User: What is the target here, and where on it does the binder sit? The sequences I have are these.
Target sequence: MPDRPDVPPALVERLRGLLRFPECHEEDAWTGVRWRVRKATVAHVFGGEDQLFRVTFRAEPQEVRAFEHLGHPYFRAGWGVDAVGVVLDGGTDWDEMAELLTDSYCIQAPRQLADAVDRPEPAG
Starting nanobody: QVQLQESGGGLVQAGGSLRLSCKASGITFRFAFTTWYRQAPGKERELVALIINVGKTFTVDSVKGRFTISRDNVQNTVYLEMNNLKPEDTAVYYCNAYDRRRREEYWGQGTQVTVSS

Predicted complex (target, then binder):
Amino acid sequence: MPDRPDVPPALVERLRGLLRFPECHEEDAWTGVRWRVRKATVAHVFGGEDQLFRVTFRAEPQEVRAFEHLGHPYFRAGWGVDAVGVVLDGGTDWDEMAELLTDSYCIQAPRQLADAVDRPEPAG
Amino acid sequence: QVQLQESGGGLVQAGGSLRLSCKASGITFRFAFTTWYRQAPGKERELVALIINVGKTFTVDSVKGRFTISRDNVQNTVYLEMNNLKPEDTAVYYCNAYDRRRREEYWGQGTQVTVSS
Repeated sequence: MPDRPDVPPALVERLRGLLRFPECHEEDAWTGVRWRVRKATVAHVFGGEDQLFRVTFRAEPQEVRAFEHLGHPYFRAGWGVDAVGVVLDGGTDWDEMAELLTDSYCIQAPRQLADAVDRPEPAG
Repeated sequence: QVQLQESGGGLVQAGGSLRLSCKASGITFRFAFTTWYRQAPGKERELVALIINVGKTFTVDSVKGRFTISRDNVQNTVYLEMNNLKPEDTAVYYCNAYDRRRREEYWGQGTQVTVSS
């Protein structure tokens, strides 16, 4: 059976840097590494049988639908849950990833914690 | 007050071209997912094309190669360039924006496109 690769420590470190939110903490999962606020999962990184890594996170329903239409590298994660994933490769837009992970935290966190999070300001 | 204003519709002969514009006030398209929908008489509203905040686009198969969605962040305007128009493209076209900062959906009033055979 194809093995799923372990997530490299460097990739975990990069994601950790993007997930520095109040009460957001990192833990080992059955496969890979996840970040949670209280009991809610914000992000999960794991290896696939295709030997590529992917990050799953929460998104608003309208965003999930748009990402589903766009296709690769996006994919719909979890049946019946508003969650999306990105297959990571050398072309990954890490500024986009930061925005997506921030949005996932703000969806999952209690309102008071989410309201305290600074979001990137737009140009113009 | 958020407003989306479509323009650029009209009557055109088959094979012709139109460019629809959706100008926004009260929101910034750079932080929105923007979708063009259309609705022909007696039919359900259907997605035509979308552009997400980072600029990636999707266009449905029925208009792929003929329609192109784009965005001008300076003018805060989203466009739908429509080429090689066909009578079946006749519909009211609506601009829809999901503002990710407010987490709210907004609709324009619609603009009529009529393609004569």

Model: The target is a YjbR protein from Actinomycetes, possibly one domain of it, and the binder is a nanobody. All the structures and all the verdicts on binding below come from computation; none has been measured. Residues are numbered sequentially along each chain.

The site is mostly helical and has two characters. The target's Glu60, Glu63, Glu96, Glu99 and Asp103 make it acidic, while its Ala66, Phe67, Leu70 and Tyr74 offer a greasy surface. A loop around the target's Pro122 lies at one edge. In the starting design, the binder's Phe33, Leu50 and Ile52 cover greasy ground, and its Arg100 and Arg103 face the acids.

User: Take Arg100 in CDR3 first. What does R100Y do?

Model: In the parent, Arg100 packs on the target's Glu63 and forms salt bridges with Glu63, Glu99 and Asp103. The variant is a far poorer predicted binder, and the model no longer places it with confidence. Probably the loss of positive charge matters here, since tyrosine cannot pair with those acids. The parent stays.

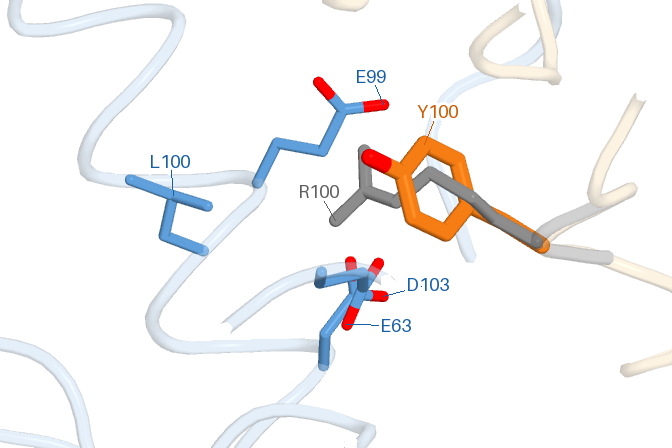
R100Y, with the old side chain in gray, the new one in orange and the target's Glu63, Glu99, Leu100 and Asp103 in blue, the variant laid onto the parent's pose. The close-ups each come from a single predicted structure, whose polar contacts are dashed; the text goes by what most predictions agree on, which may be fewer bonds.

User: And F31Y, in CDR1, where Phe31 packs on the target's Pro122?

Model: This one is predicted to bind about as well as the parent, which is kept. Tyr31 still packs on Pro122, though the binder's Arg103 loses its packing on the target's Cys106. Both side chains are aromatic, which may be all this spot needs.

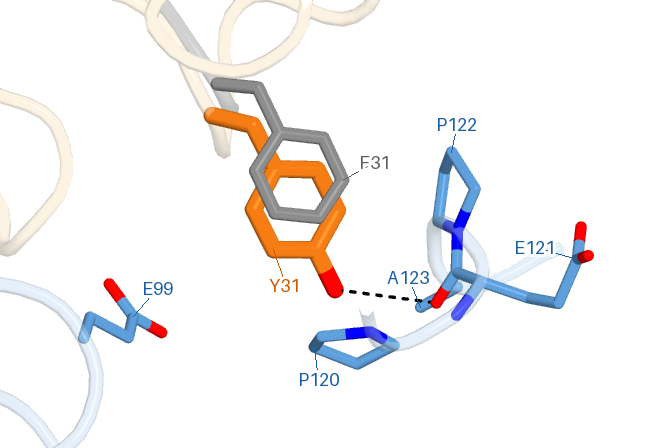
F31Y beside the target's Glu99, Pro120, Glu121, Pro122 and Ala123.

User: Phe29, also in CDR1, has no steady contact with the target. What about F29E?

Model: The variant is a better predicted binder and becomes the parent. Glu29 makes no steady contact either; the differences lie elsewhere. The binder's Phe33 now reaches the target's Gln62 but leaves Phe67, and Lys56 packs on Pro73 and hydrogen-bonds through its side chain to the backbone of His72. Phe31 loses Pro122, and Asn53 loses a hydrogen bond to Glu99. These mixed shifts don't clearly explain the gain.

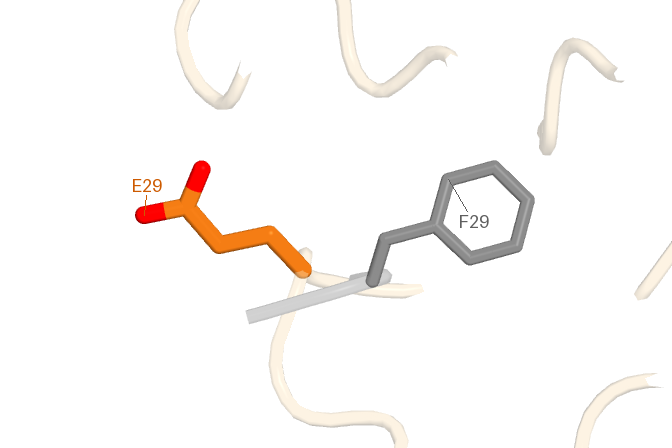
F29E, with the old binder laid onto the new pose and no target residue close enough to be drawn.

User: Next come four changes together: R30I + I52G + V54T + E105K.

Model: In the parent, Arg30 forms a salt bridge with the target's Glu99, Ile52 packs on Leu70 and Tyr74, and Val54 packs on Asp93 and Glu96. Glu105 only grazes Gln62. Together the changes give a poorer predicted binder, so the parent is retained. Ile30 makes no steady contact, while Gly52 and Thr54 keep only slight ones. Lost charge pairing and lost greasy surface are likely contributors, but the set can't be pulled apart.

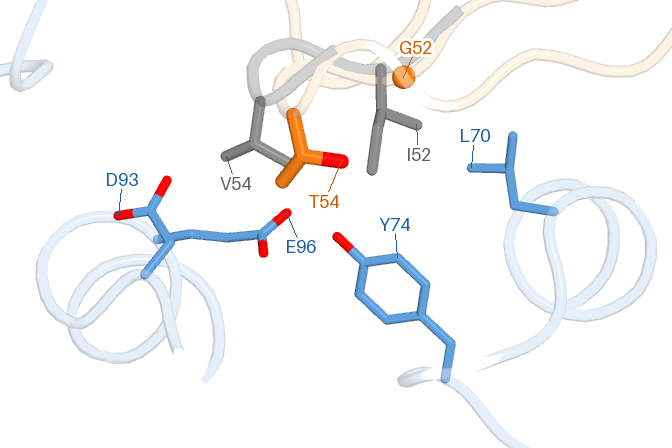
V54T and I52G beside the target's Leu70, Tyr74, Asp93 and Glu96.

User: How about I27T + Y98D + R101K + R102H?

Model: Of these, Tyr98 has the real contacts, packing on the target's Gln62 and Glu63. Arg101 lightly touches Arg119, and Ile27 and Arg102 have no steady contact. The variant is a far poorer predicted binder, with no pose the model trusts, and the parent stands. An acidic Asp98 near Glu63 would be expected to repel it, though the other three changes may share the blame.

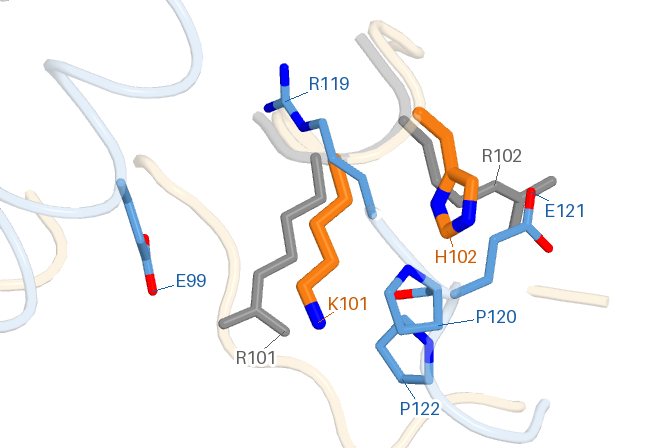
R101K and R102H near the target's Glu99, Arg119, Pro120, Glu121 and Pro122, the variant laid onto the parent's pose.

User: L50I + I52L + R100K + R101S looks gentler. Does it hold up?

Model: The parent's Leu50 packs on the target's Ala66, His69 and Leu70, Ile52 on Leu70 and Tyr74, and Arg100 on Glu63, Leu100 and Asp103, with salt bridges to Glu63 and Glu99. Arg101 only brushes Arg119. Even so, the variant is predicted to be a far poorer binder, again without a reliable pose, and isn't carried forward. Lys100 keeps the positive charge, so charge loss there can't be the reason; altered side-chain shape may be, but no single change is isolated.

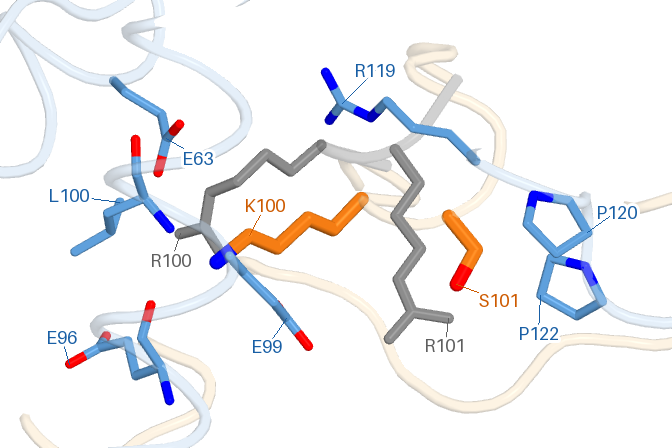
R100K and R101S near the target's Glu63, Glu96, Glu99, Leu100, Arg119, Pro120 and Pro122, the variant laid onto the parent's pose.

User: Then G26L + I27S + L50Y + Y98A?

Model: Gly26 and Ile27 lack steady contacts, whereas Leu50 packs on the target's Ala66, His69 and Leu70, and Tyr98 on Gln62 and Glu63. As a predicted binder the variant is far poorer, its pose is uncertain, and the parent remains. A bulkier Tyr50 and a much smaller Ala98 could both upset the fit, but the changes came as a set.

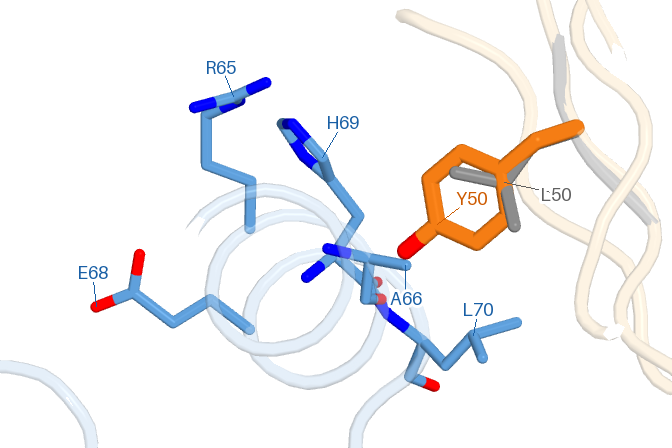
L50Y beside the target's Arg65, Ala66, Glu68, His69 and Leu70, the variant laid onto the parent's pose.

User: What of I27L + R30N + F33I + F58L?

Model: Here Arg30 pairs with the target's Glu99, Phe33 packs on Gln62, Glu63 and Ala66, and Phe58 packs on His69 and Leu70; Ile27 has no steady contact. The result is a far poorer predicted binder, and the parent is unchanged. The pose shifts: Asn30 has no steady contact, Ile33 keeps only Glu63, Leu58 keeps only His69, and the binder's Ile52 moves from Leu70 and Tyr74 to Phe67. Losing two aromatic rings and a charge may explain it, in proportions unknown.

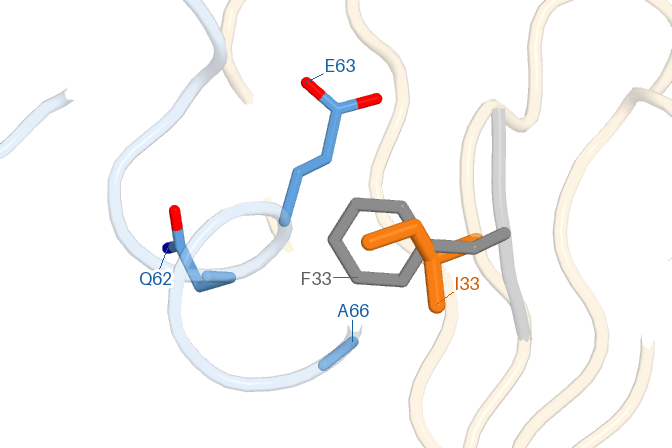
F33I beside the target's Gln62, Glu63 and Ala66, the old binder laid onto the new pose.

User: Arg102 in CDR3 has no steady contact. Does R102L matter?

Model: Yes, it is a better predicted binder and the new parent. Leu102 has no steady contact with the target either, and no other contact changes, so the interface offers no explanation.

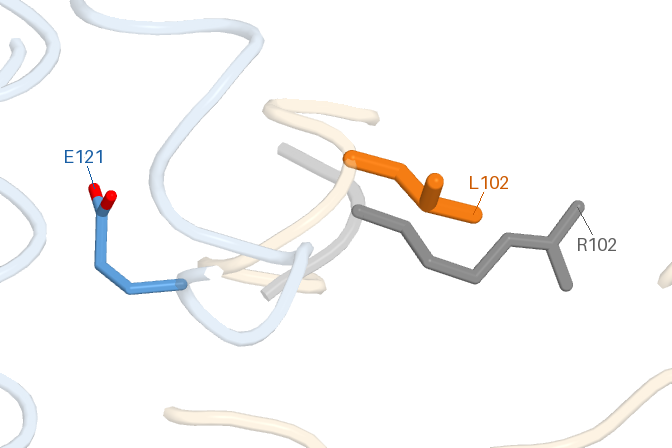
R102L, with the target's Glu121 drawn.

User: T57I, in CDR2, where Thr57 just grazes the target's Leu70?

Model: The variant is a poorer predicted binder, so the parent stays. Ile57 touches Leu70 just as lightly. Elsewhere, the binder's Leu50 loses its packing on His69 while Arg100 gains packing on Glu99. Those small shifts don't settle the cause.

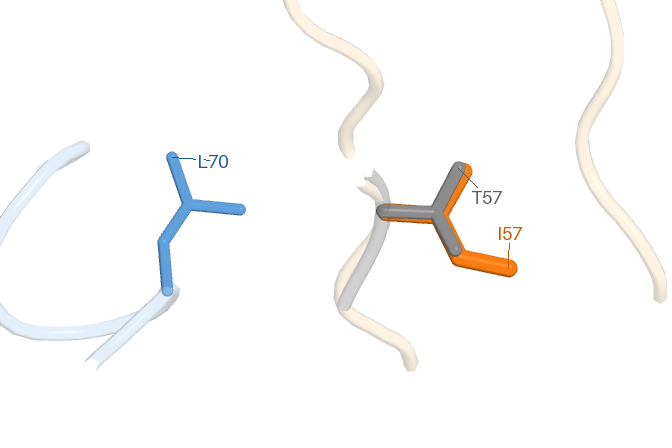
T57I beside the target's Leu70.

User: And A32T + F33Y + R103H + E105T?

Model: The parent's Phe33 packs on the target's Gln62, Glu63 and Ala66. Arg103 packs on Glu60 and forms salt bridges with Glu60 and Asp103. Ala32 and Glu105 make only slight contacts, with Glu63 and Gln62. This is a far poorer predicted binder with no dependable pose, and it is dropped. Histidine carries positive charge less reliably than arginine, a plausible factor among four changes.

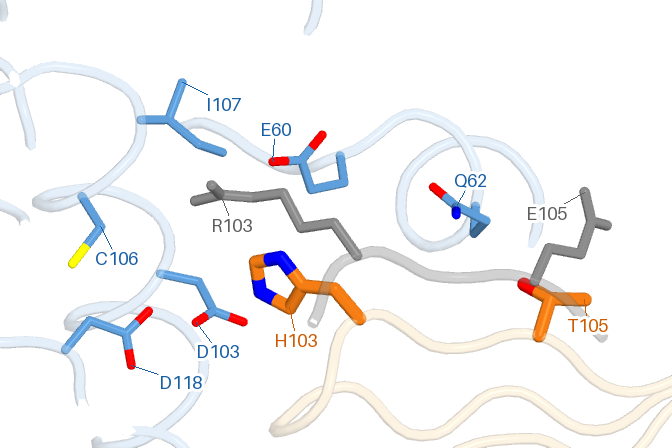
R103H and E105T near the target's Glu60, Gln62, Asp103, Cys106, Ile107 and Asp118.

User: Y98F removes only a hydroxyl from a residue packing on the target's Gln62 and Glu63. Is that tolerated?

Model: Apparently not: the variant is a far poorer predicted binder, and the parent is kept. Phe98 packs on Glu60 and Gln62 instead. The binder's Arg103 loses its salt bridge with Asp103, Arg100 its packing on Glu63, and Lys56 its packing on Pro73. Perhaps the polar hydroxyl suits these polar neighbors better than a bare ring does.

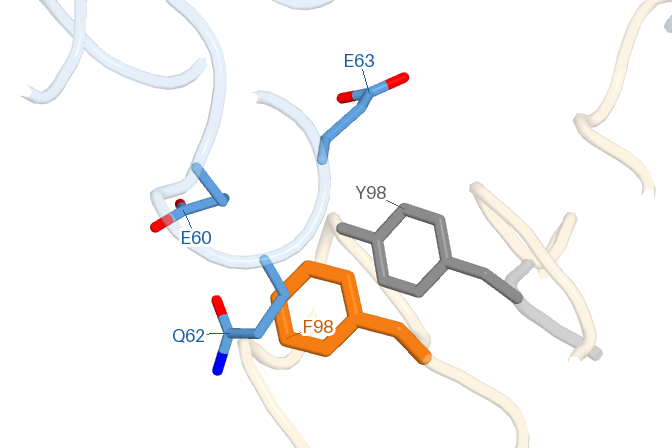
Y98F beside the target's Glu60, Gln62 and Glu63.

User: Glu104 has no steady contact with the target. What does E104A do?

Model: Nothing appreciable; it is predicted to bind about as well as the parent, which stays. Ala104 has no steady contact either, consistent with a position that plays no direct part.

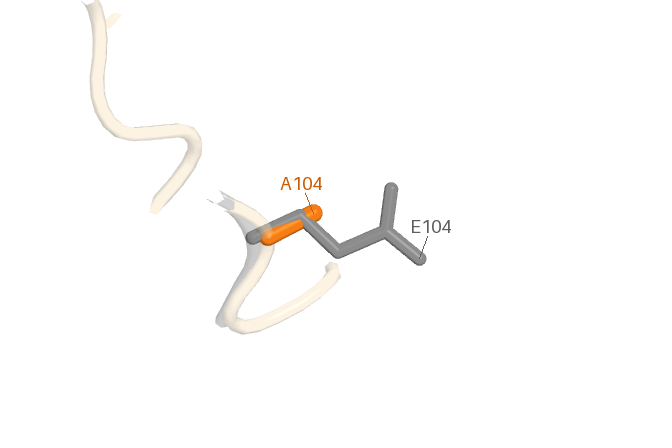
E104A, with no target residue close enough to be drawn.

User: Now V54I + T57I + F58Y + E104A, which reuses two of those changes.

Model: Val54 packs on the target's Asp93 and Glu96, Phe58 packs on His69 and Leu70, Thr57 grazes Leu70, and Glu104 is out of reach. Combined, the changes make a better predicted binder, and all four enter the parent. Ile54 adds packing on Ala123, and Tyr58 keeps both of its partners. The side chains of the binder's Arg30 and Asn53 now hydrogen-bond to the backbone of Pro122 and Ala123 respectively, and Asn53 also bonds to Glu99. Isoleucine's extra bulk may help at 54. Since T57I alone looked poorer and E104A neutral, the gain probably involves V54I, F58Y or the combination, but nothing isolates it.

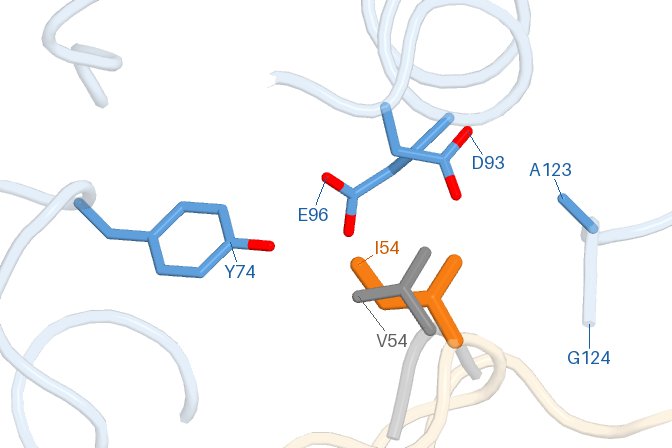
V54I beside the target's Tyr74, Asp93, Glu96, Ala123 and Gly124.

User: Arg103 packs on the target's Glu60 and pairs with Glu60 and Asp103, yet sits close to the like-charged Arg119. Would R103Y relieve that?

Model: Any relief doesn't pay: the variant is a far poorer predicted binder, and the parent holds. The pose shifts, Tyr103 packs on Arg111, and the binder's Phe33 trades Glu63 and Ala66 for Glu60. The likely cost is the positive charge that paired with the two acids.

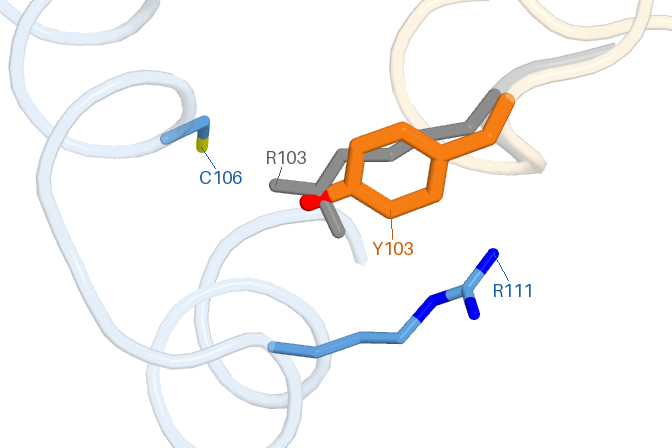
R103Y beside the target's Cys106 and Arg111, the old binder laid onto the new pose.

User: What about T28S + N53D + I54V + I57T?

Model: Thr28 has no steady contact and Ile57 a faint one with the target's Leu70. Asn53 hydrogen-bonds to Glu99 and the backbone of Ala123, and Ile54 packs on Asp93, Glu96 and Ala123. The variant is predicted to be a far poorer binder, leaving the parent in place. Asp53 has no steady contact, and Val54 keeps only Glu96. A negative charge at 53 facing Glu99 is a likely problem, though not an isolated one.

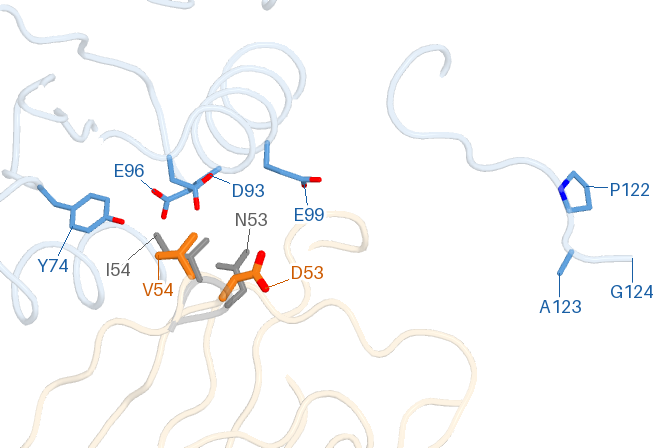
I54V and N53D near the target's Tyr74, Asp93, Glu96, Glu99, Pro122, Ala123 and Gly124.

User: And N53S, at that same position?

Model: Binding is predicted to be about the same, so the parent is kept. Ser53 still hydrogen-bonds through its side chain to the backbone of the target's Ala123 but loses Glu99, and the binder's Arg30 loses its bond to the backbone of Pro122. A small, neutral polar side chain seems to be enough here.

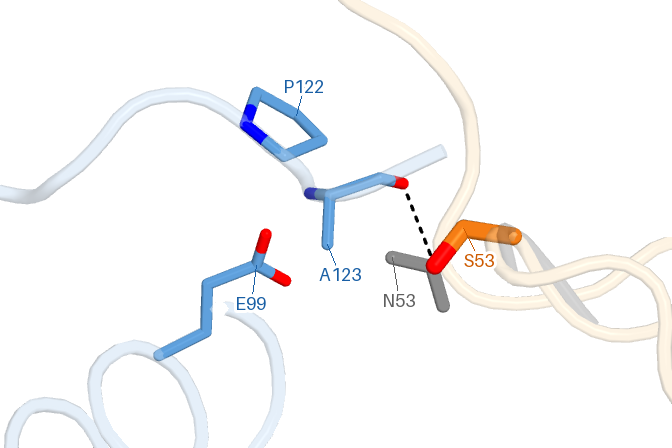
N53S beside the target's Glu99, Pro122 and Ala123.

User: Which design comes out on top, then?

Model: The best is the parent that has stood since V54I + T57I + F58Y + E104A, which also carries F29E and R102L. It is a far better predicted binder than the starting design, with a confidently modelled interface.
Final nanobody: QVQLQESGGGLVQAGGSLRLSCKASGITERFAFTTWYRQAPGKERELVALIINIGKIYTVDSVKGRFTISRDNVQNTVYLEMNNLKPEDTAVYYCNAYDRRLRAEYWGQGTQVTVSS

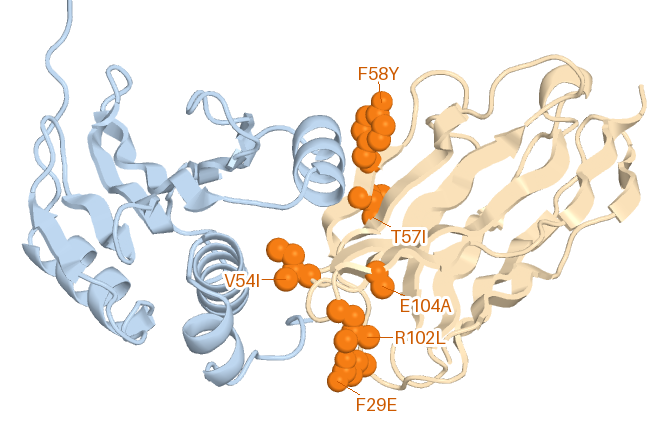
The whole final complex, with the target in pale blue, the binder in pale orange and the side chains that differ from the start as orange spheres.

User: So what does this target want from a binder?

Model: The predictions favor positive charge facing the acids. Arginine is the best-supported choice at 100 and 103, where tyrosine alone was far poorer at each. Lysine at 100 and histidine at 103 appeared only in failing sets, so they remain doubtful rather than excluded. Arg30 also looks useful, but its replacements were never tested alone.

Tyr98 is the clearest aromatic requirement, since even phenylalanine costs a great deal. For the greasy patch, the predictions favor keeping Phe33, Leu50 and Ile52; every set that altered them did worse, though no single change there was isolated. Isoleucine at 54 and tyrosine at 58 belong to the best design, with their separate shares unknown.

At 53, a neutral polar residue such as asparagine or serine fits, and aspartate is best avoided, as is adding acid at 98. Position 31 accepts phenylalanine or tyrosine, and 104 accepts glutamate or alanine. Position 57 seems to depend on its surroundings: isoleucine was poorer alone yet part of a better set. Finally, F29E and R102L show that residues without steady target contacts can still shift the prediction, for reasons the contacts don't reveal.